We start with an antibody Fv, made up of a VH and a VL domain, modelled against a Roadblock/LAMTOR2 domain-containing protein from the Asgard group.

Here is the target sequence: MSAKIDKIASILKELEKNCEVNNSALVSLKGQMMASALHNDVDEKGLAAMTAALTSVGNRVASTLQSGSTGSIVITGTDKLIIVHQLAQAVLIALAPADAKIGLIDFEINAALDKIKMVLG

And here is the starting design: VH: QVQLVQSGAEVKKPGASVKVSCKASGYTFTGYEMHWVRQAPGQGLEWVGWIDPEDGSTFYAQKFRGRVTMTRDTSISTAYMELSRLRSDDTAVYYCAREFEGDGYVFDVLGPWGRGTLVTVSS VL: QAVLTQPPSVSGAPGQRVTISCTGSSSNIGGGYFVHWYQQLPGTAPKLLIYENDDRPSGVPDRFSGSKSGTSASLAITGLQAEDEADYYCQSSDSSDRTLVFGGGTQLTVL

Predicted structure:
Amino acid sequence: MSAKIDKIASILKELEKNCEVNNSALVSLKGQMMASALHNDVDEKGLAAMTAALTSVGNRVASTLQSGSTGSIVITGTDKLIIVHQLAQAVLIALAPADAKIGLIDFEINAALDKIKMVLG
Amino acid sequence: QVQLVQSGAEVKKPGASVKVSCKASGYTFTGYEMHWVRQAPGQGLEWVGWIDPEDGSTFYAQKFRGRVTMTRDTSISTAYMELSRLRSDDTAVYYCAREFEGDGYVFDVLGPWGRGTLVTVSS
Amino acid sequence: QAVLTQPPSVSGAPGQRVTISCTGSSSNIGGGYFVHWYQQLPGTAPKLLIYENDDRPSGVPDRFSGSKSGTSASLAITGLQAEDEADYYCQSSDSSDRTLVFGGGTQLTVL
């Protein structure tokens, strides 16, 4: 597997150290897992497919409402926050506790995305 | 036009080492992984590993760990694969292949390829 | 080391359609990893034919197409031509040992 996958996985692990994100992954728009910092109980294949589908729906909604493409999607679950950020042809998905401080998470996700952009080129 | 020019054919005895070179041109050498793939006569393709030319990091298939070393010289845009303690079943064509540049973010896809270097190990 | 399973050979007449199967496992194709295809003409290096299941690089005619379902993938060649006589390899990524894995190859004969 590519050296870029390892570099991106390291960036995702650093995200866990910098904020309350406790699972994250980078997924292609075609639904393959590109890089993973997911833990044991997560269905990686299923998550990758659902993340791509969610982003596709978000992009269609944004286009229909003349809002451009999807920047981010937040699912406020009763037990967890799910944050999805599109980065060109890829999508970052992150999980955090429901009571996490979303402002810090958003800042750290954007910092991670900048590093991921540099790896991807 | 991307080109990968490999060193010439080699004949070795069992127990020797061989070092194959792959000189890249037409792109930024440090921007793309270089992979090595071998093909024994009449057989299929077998992945050996990759090198990241930017930092020199490597990853090898388990079968080759301890016998293969991949290096590069960024000043001449050249990647190397060295295989030690050669056996007759290491007889193969050894290809370098660059990480493919597709639309979007594409991983673990190979191309362009070098023309290959035949390594013959005979007792 | 994991390998993908391909038929050793297939054949077809000019103008016909042929398919080449590629079967993997839950650690590669069945784990959601893409399938890529390479054509190797006699005496030449492999050439990328299809990547990410169904995408064609520039210069590959649209009579070559790919698909993936479950643990398997398929390469289809329509309008078969004599120049298509070659070996074809599928390739995926394998999560168990973090490697690239190839199929055993399929020799296509154009009758």

Binder residues carry a VH or VL label and are numbered sequentially along each chain, without an antibody numbering scheme. The Fv gathers around the target's N-terminus. VH E33, W50 and D108, along with VL Y33, S93 and R98, meet target residues M1 to A3. On the target's first helix, K4 pairs with VH E99, D6 with VL R98, and K7 with VH D52. From CDR-H3, VH Y105 and F107 reach a largely hydrophobic patch around target M34 and L120, while CDR-L1 and CDR-L2 cover the target loop bearing K30 and Q32.

All structures and binding effects here are computed predictions, and experiments might show otherwise.

The first variant changes F to R at position 107 of VH, and it is predicted to be strongly deleterious. The phenylalanine lies against target S2, K4, I5, M34 and L120, whereas the arginine variant has no reliable bound arrangement. A likely reason is that a positive charge fits poorly among hydrophobic side chains and next to a lysine. The starting design remains the current lead.

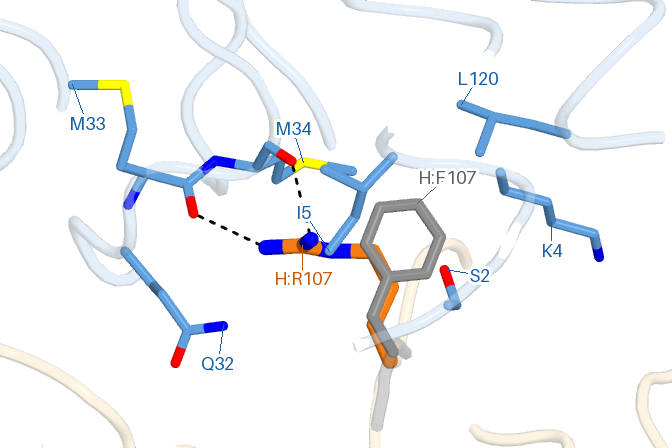
F to R at VH position 107, with the old side chain in gray, the new one in orange, and target residues including K4, I5, M34 and L120 in blue. These views use one predicted model apiece and draw its polar contacts as dashes; a bond that most other predictions lack is treated as absent in the text.

Now take F to Y at position 107 of VH. This scores above the starting design. Tyrosine keeps the same neighbours and adds a hydrogen bond to the backbone of target M34. Nearby, VH Y105 trades target M34 for L87, and VH D52 loses touch with target A3. The gain plausibly comes from keeping the aromatic ring while offering a hydroxyl to a polar backbone group. This becomes the current lead, and VH Y107 is carried forward.

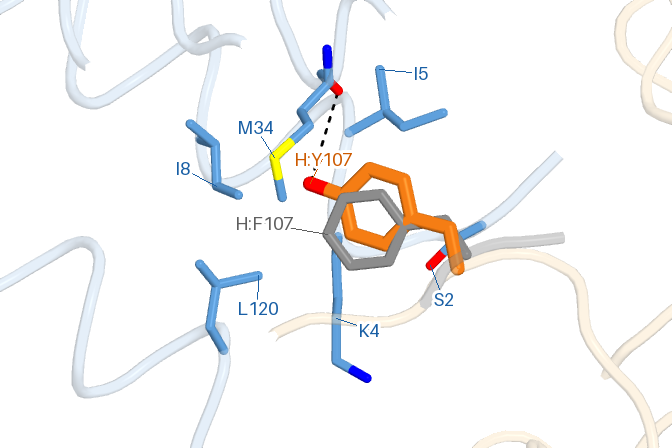
F to Y at VH position 107, among target S2, K4, I5, I8, M34 and L120.

Over in VL, R to Q at position 98 is expected to hurt badly. This CDR-L3 arginine makes a main-chain hydrogen bond with target M1 and a salt bridge with target D6. With glutamine, the Fv cannot be placed with confidence. Glutamine could in principle keep the main-chain bond, so the missing charge is the more likely cause.

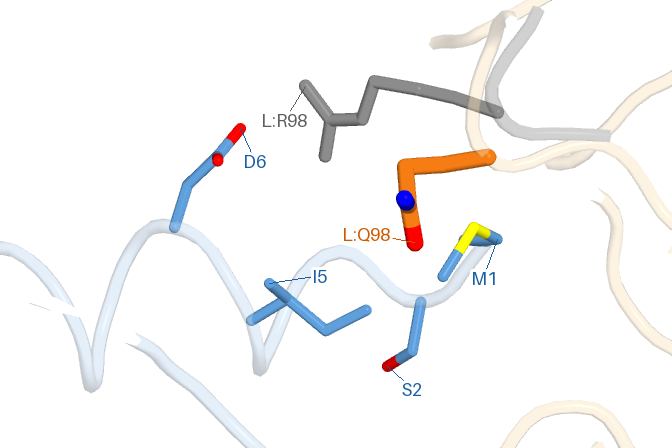
R to Q at VL position 98, laid onto the earlier design's pose beside target M1, S2, I5 and D6.

Changing G to E at position 32 of VL scores far below the current lead. The glycine only grazes target G31, Q32 and K45, and glutamate forms no salt bridge with that lysine. Elsewhere, VH D55 gains a salt bridge to target K7, VH Y105 shifts from target L87 and A88 to M34, and VH Y107 loses target L120. The local contacts explain little, though CDR-L1 may depend on glycine's small size or backbone freedom.

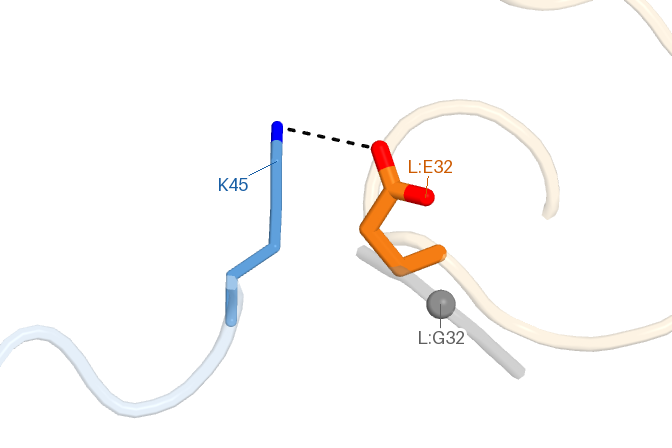
G to E at VL position 32, near target K45.

The next variant combines S to D at position 95 and R to S at position 98, both in VL. The pair is predicted to be highly deleterious. VL S95 only brushes target M1, while VL R98 holds the salt bridge to target D6, and no dependable pose emerges after the changes. Removing a positive charge and adding a negative one near an acidic residue seems unfavourable, although we cannot separate their effects.

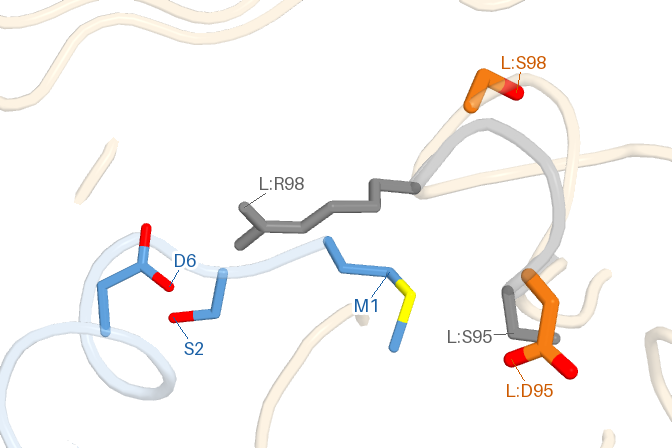
S to D at VL position 95 and R to S at VL position 98, laid onto the earlier design's pose with target M1, S2 and D6.

In VH, D to W at position 52 together with Y to V at position 105 scores far below the current lead. Tryptophan rests against target A3 and K4 but gives up the salt bridge to target K7, which VH E54 picks up. Valine reaches target M34 and L120, leaving L87, A88 and A90. VH Y107 gains hydrogen bonds to target Q32 and M33 but loses L120, and VH D108 lets go of target M1 and S2. The new contacts apparently fail to make up for those lost, and neither change can be blamed alone.

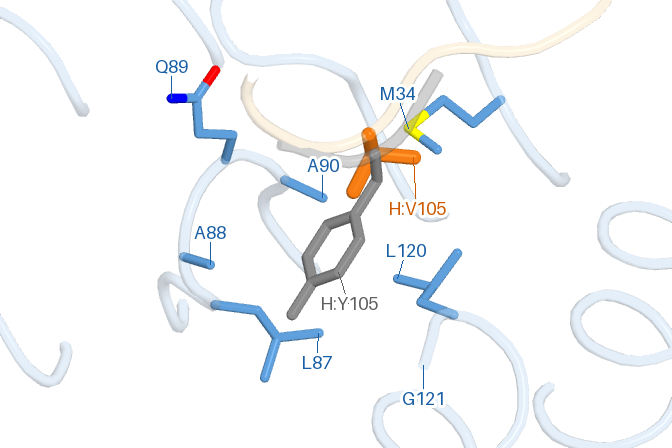
Y to V at VH position 105, with target M34, L87 to A90 and L120.

What about Y to N at position 105 of VH? It is predicted to be about neutral. Tyrosine spreads across target L87, A88, A90 and L120. The smaller asparagine keeps L120, lies against target Q89 and hydrogen bonds to its backbone. A polar contact seems able to stand in for some of the ring's packing here. The current lead keeps its tyrosine.

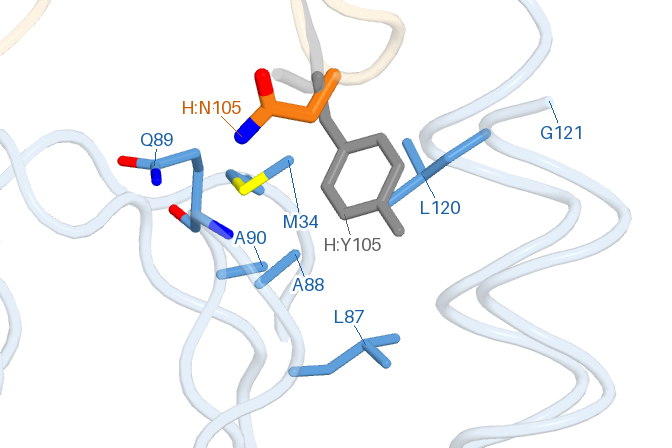
Y to N at VH position 105, with target L87, A88, Q89, A90 and L120.

Pairing D to T at position 108 of VH with G to H at position 32 of VL is expected to hurt severely. The aspartate touches target M1 and hydrogen bonds to the backbone of target S2, while the glycine sits at the rim of the interface. The variant finds no convincing pose. A weaker hold on the N-terminus, a disturbed CDR-L1, or both could be responsible.

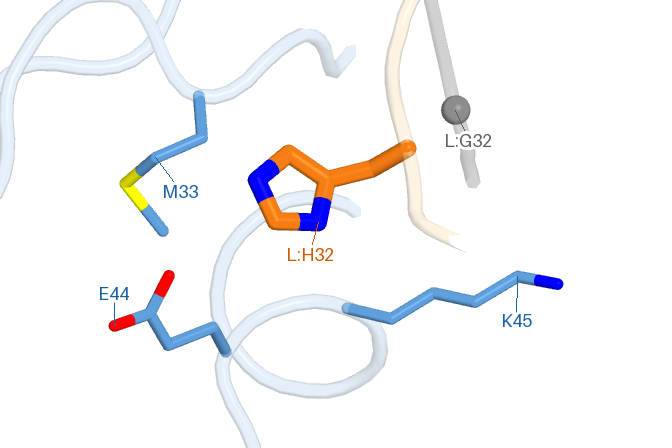
G to H at VL position 32, near target M33, E44 and K45.

With R to W at position 98 of VL, the design scores far below the current lead. The arginine's links to target M1 and D6 give way to an uncertain placement of the whole Fv. Neither a large aromatic ring nor a polar amide substitutes for it, which supports the idea that this site needs a positive charge within reach of target D6.

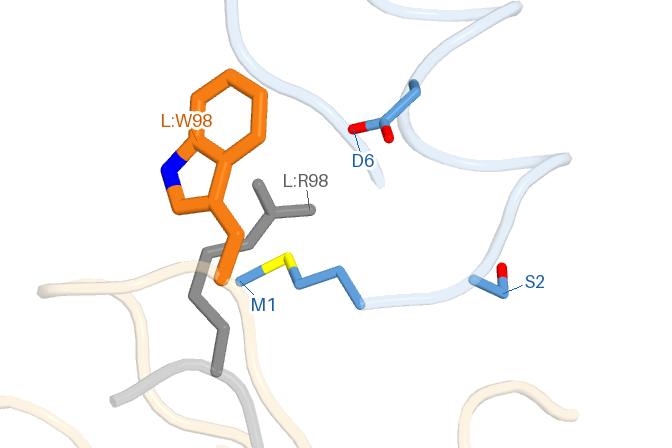
R to W at VL position 98, beside target M1, S2 and D6.

In CDR-L2, D to Q at position 54 of VL is predicted to be strongly deleterious. The aspartate joins VL D55 in pairing with target K30, and the glutamine variant yields no trustworthy complex. The lysine appears to favour a cluster of acidic partners, which a neutral amide would weaken.

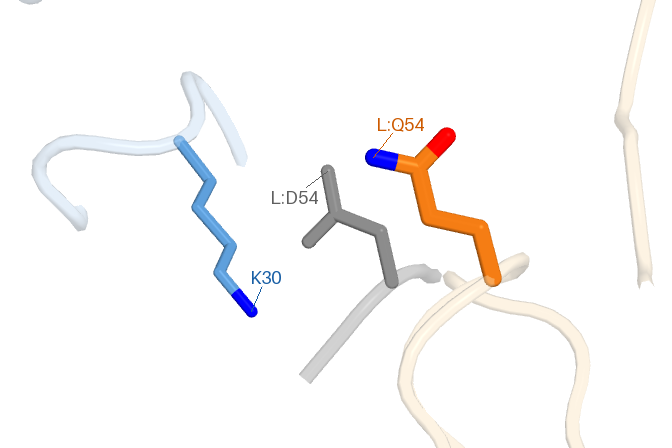
D to Q at VL position 54, with target K30.

Next come D to V at position 108 of VH and Y to N at position 33 of VL, which together are expected to hurt a great deal. Valine loses the hydrogen bond to target S2 and scarcely reaches M1. Asparagine only skims target Q32, where tyrosine lay against both M1 and Q32. Target S2 also loses its hydrogen bond with VH E33 and its contact with VH Y107. Despite gains elsewhere, including a salt bridge from VL E52 to target K30, the pair seems to loosen the pocket around the N-terminus.

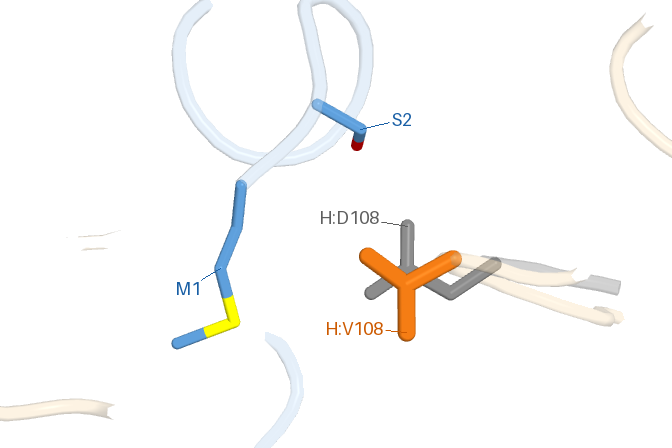
D to V at VH position 108, beside target M1 and S2.

A variant with Y to L at position 105 of VH and G to D at position 30 of VL scores below the current lead. Leucine keeps target A90 and L120 and exchanges L87 and A88 for L26 and M34. The new aspartate retains glycine's backbone hydrogen bond to target K45 without adding a salt bridge. VH Y107 gains a hydrogen bond to target Q32 but slips off L120. That slip may matter, though either change could lie behind it.

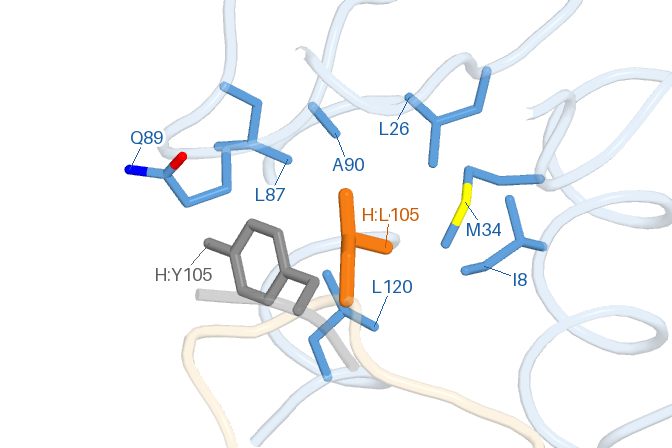
Y to L at VH position 105, with target residues including L26, M34, L87, A90 and L120.

Now consider F to Q at position 34 and S to V at position 95, both in VL. This combination is predicted to be beneficial. Glutamine keeps the backbone hydrogen bond to target Q32 but loses the ring's packing against target S28, K30 and Q32. Valine, like serine, hardly meets target M1. These contacts do not explain the gain, and neither change is tested alone. Both join VH Y107 in the current lead.

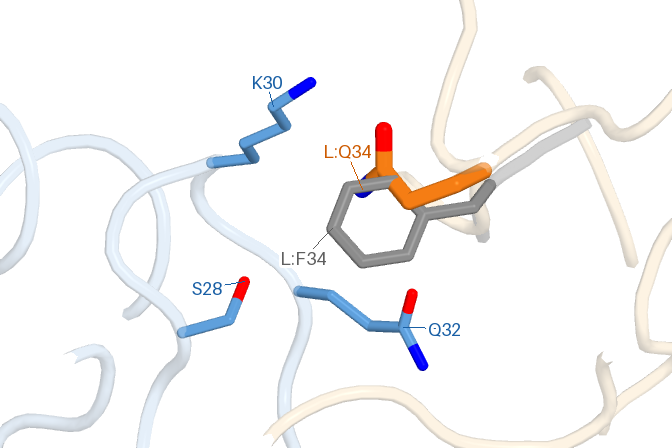
F to Q at VL position 34, with target S28, K30 and Q32.

On that background, D to E at position 103 of VH plus G to K at position 32 of VL scores far below the current lead. Beforehand, the aspartate rests on target Q89 and the glycine lightly touches target G31 and Q32. Afterwards, the binding arrangement is uncertain. Every variant replacing this glycine has fared poorly, whatever the charge, which suggests a constraint on shape, although the longer acid in VH may contribute.

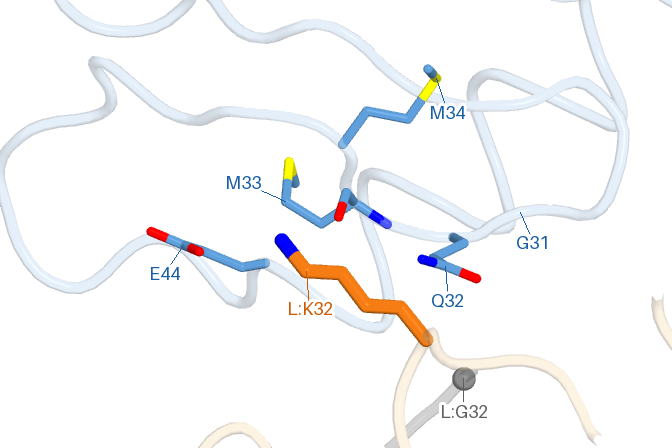
G to K at VL position 32, laid onto the earlier design's pose near target G31 to M34 and E44.

Combining E to D at position 33 with Y to L at position 105, both in VH, is predicted to be very deleterious. The glutamate hydrogen bonds to target S2 and the backbone of A3, and the tyrosine covers target L87 to A90 and L120. No reliable pose remains. Leucine allowed a pose in an earlier variant, so the shorter acid may be falling short of its partners, but that change is not isolated.

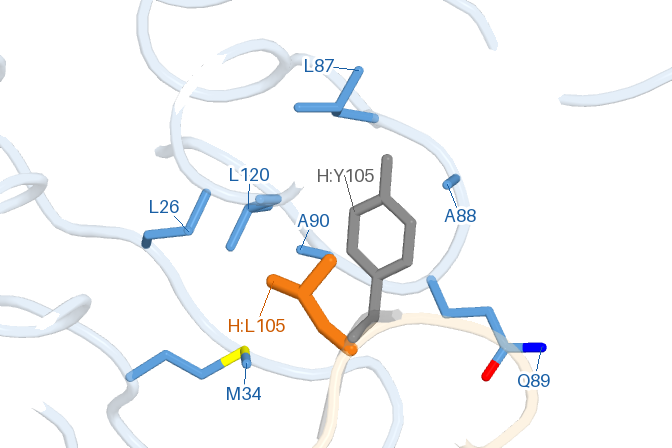
Y to L at VH position 105, among target L26, M34, L87 to A90 and L120.

Changing D to G at position 54 of VL is expected to hurt. The salt bridge to target K30 disappears and glycine makes no lasting contact, although VL Q34 now settles against target Q32. As with glutamine here, the lost charge is a reasonable explanation. The contacts do not tell us why glycine costs less, and the aspartate stays.

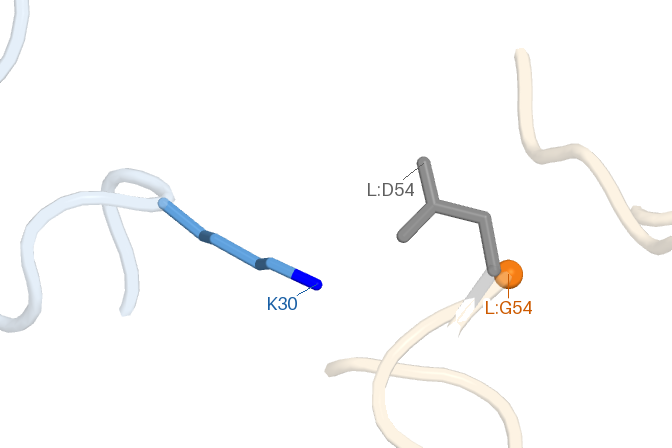
D to G at VL position 54, beside target K30.

The best design overall therefore carries F to Y at position 107 of VH, with F to Q at position 34 and S to V at position 95 of VL. It scores above the starting design, and its interface is predicted with moderate confidence.

Here is its sequence: VH: QVQLVQSGAEVKKPGASVKVSCKASGYTFTGYEMHWVRQAPGQGLEWVGWIDPEDGSTFYAQKFRGRVTMTRDTSISTAYMELSRLRSDDTAVYYCAREFEGDGYVYDVLGPWGRGTLVTVSS VL: QAVLTQPPSVSGAPGQRVTISCTGSSSNIGGGYQVHWYQQLPGTAPKLLIYENDDRPSGVPDRFSGSKSGTSASLAITGLQAEDEADYYCQSSDVSDRTLVFGGGTQLTVL

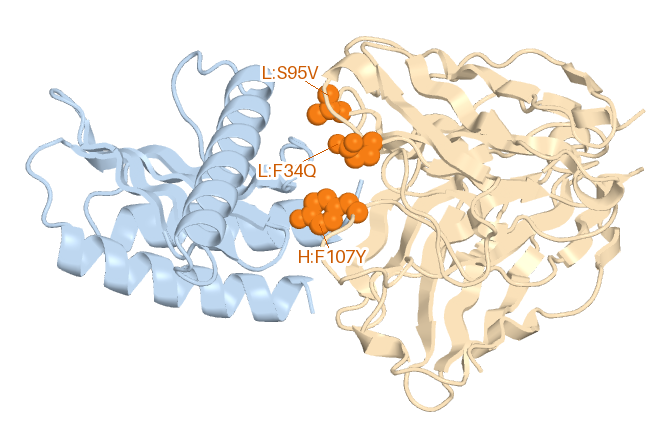
The whole final complex, with the target in pale blue, the binder in pale orange and the side chains that differ from the start as orange spheres.

So what does this target want from a binder? The predictions favour an aromatic ring at VH 107 against target I5, M34 and L120, preferably tyrosine, which also bonds to the M34 backbone. They favour complementary charges, with arginine at VL 98 for target D6 and aspartate at VL 54 for target K30. They also favour keeping VH E33, VH D108 and VL Y33 around the N-terminus, though that evidence comes from paired changes.

There is more freedom at VH 105, where asparagine does about as well as tyrosine, and at VL 34 and 95, where glutamine and valine together are expected to help. The things to avoid, on these predictions, are a positive charge in the hydrophobic patch, neutral replacements for the partners of target D6 and K30, and a bulky side chain in place of VL G32.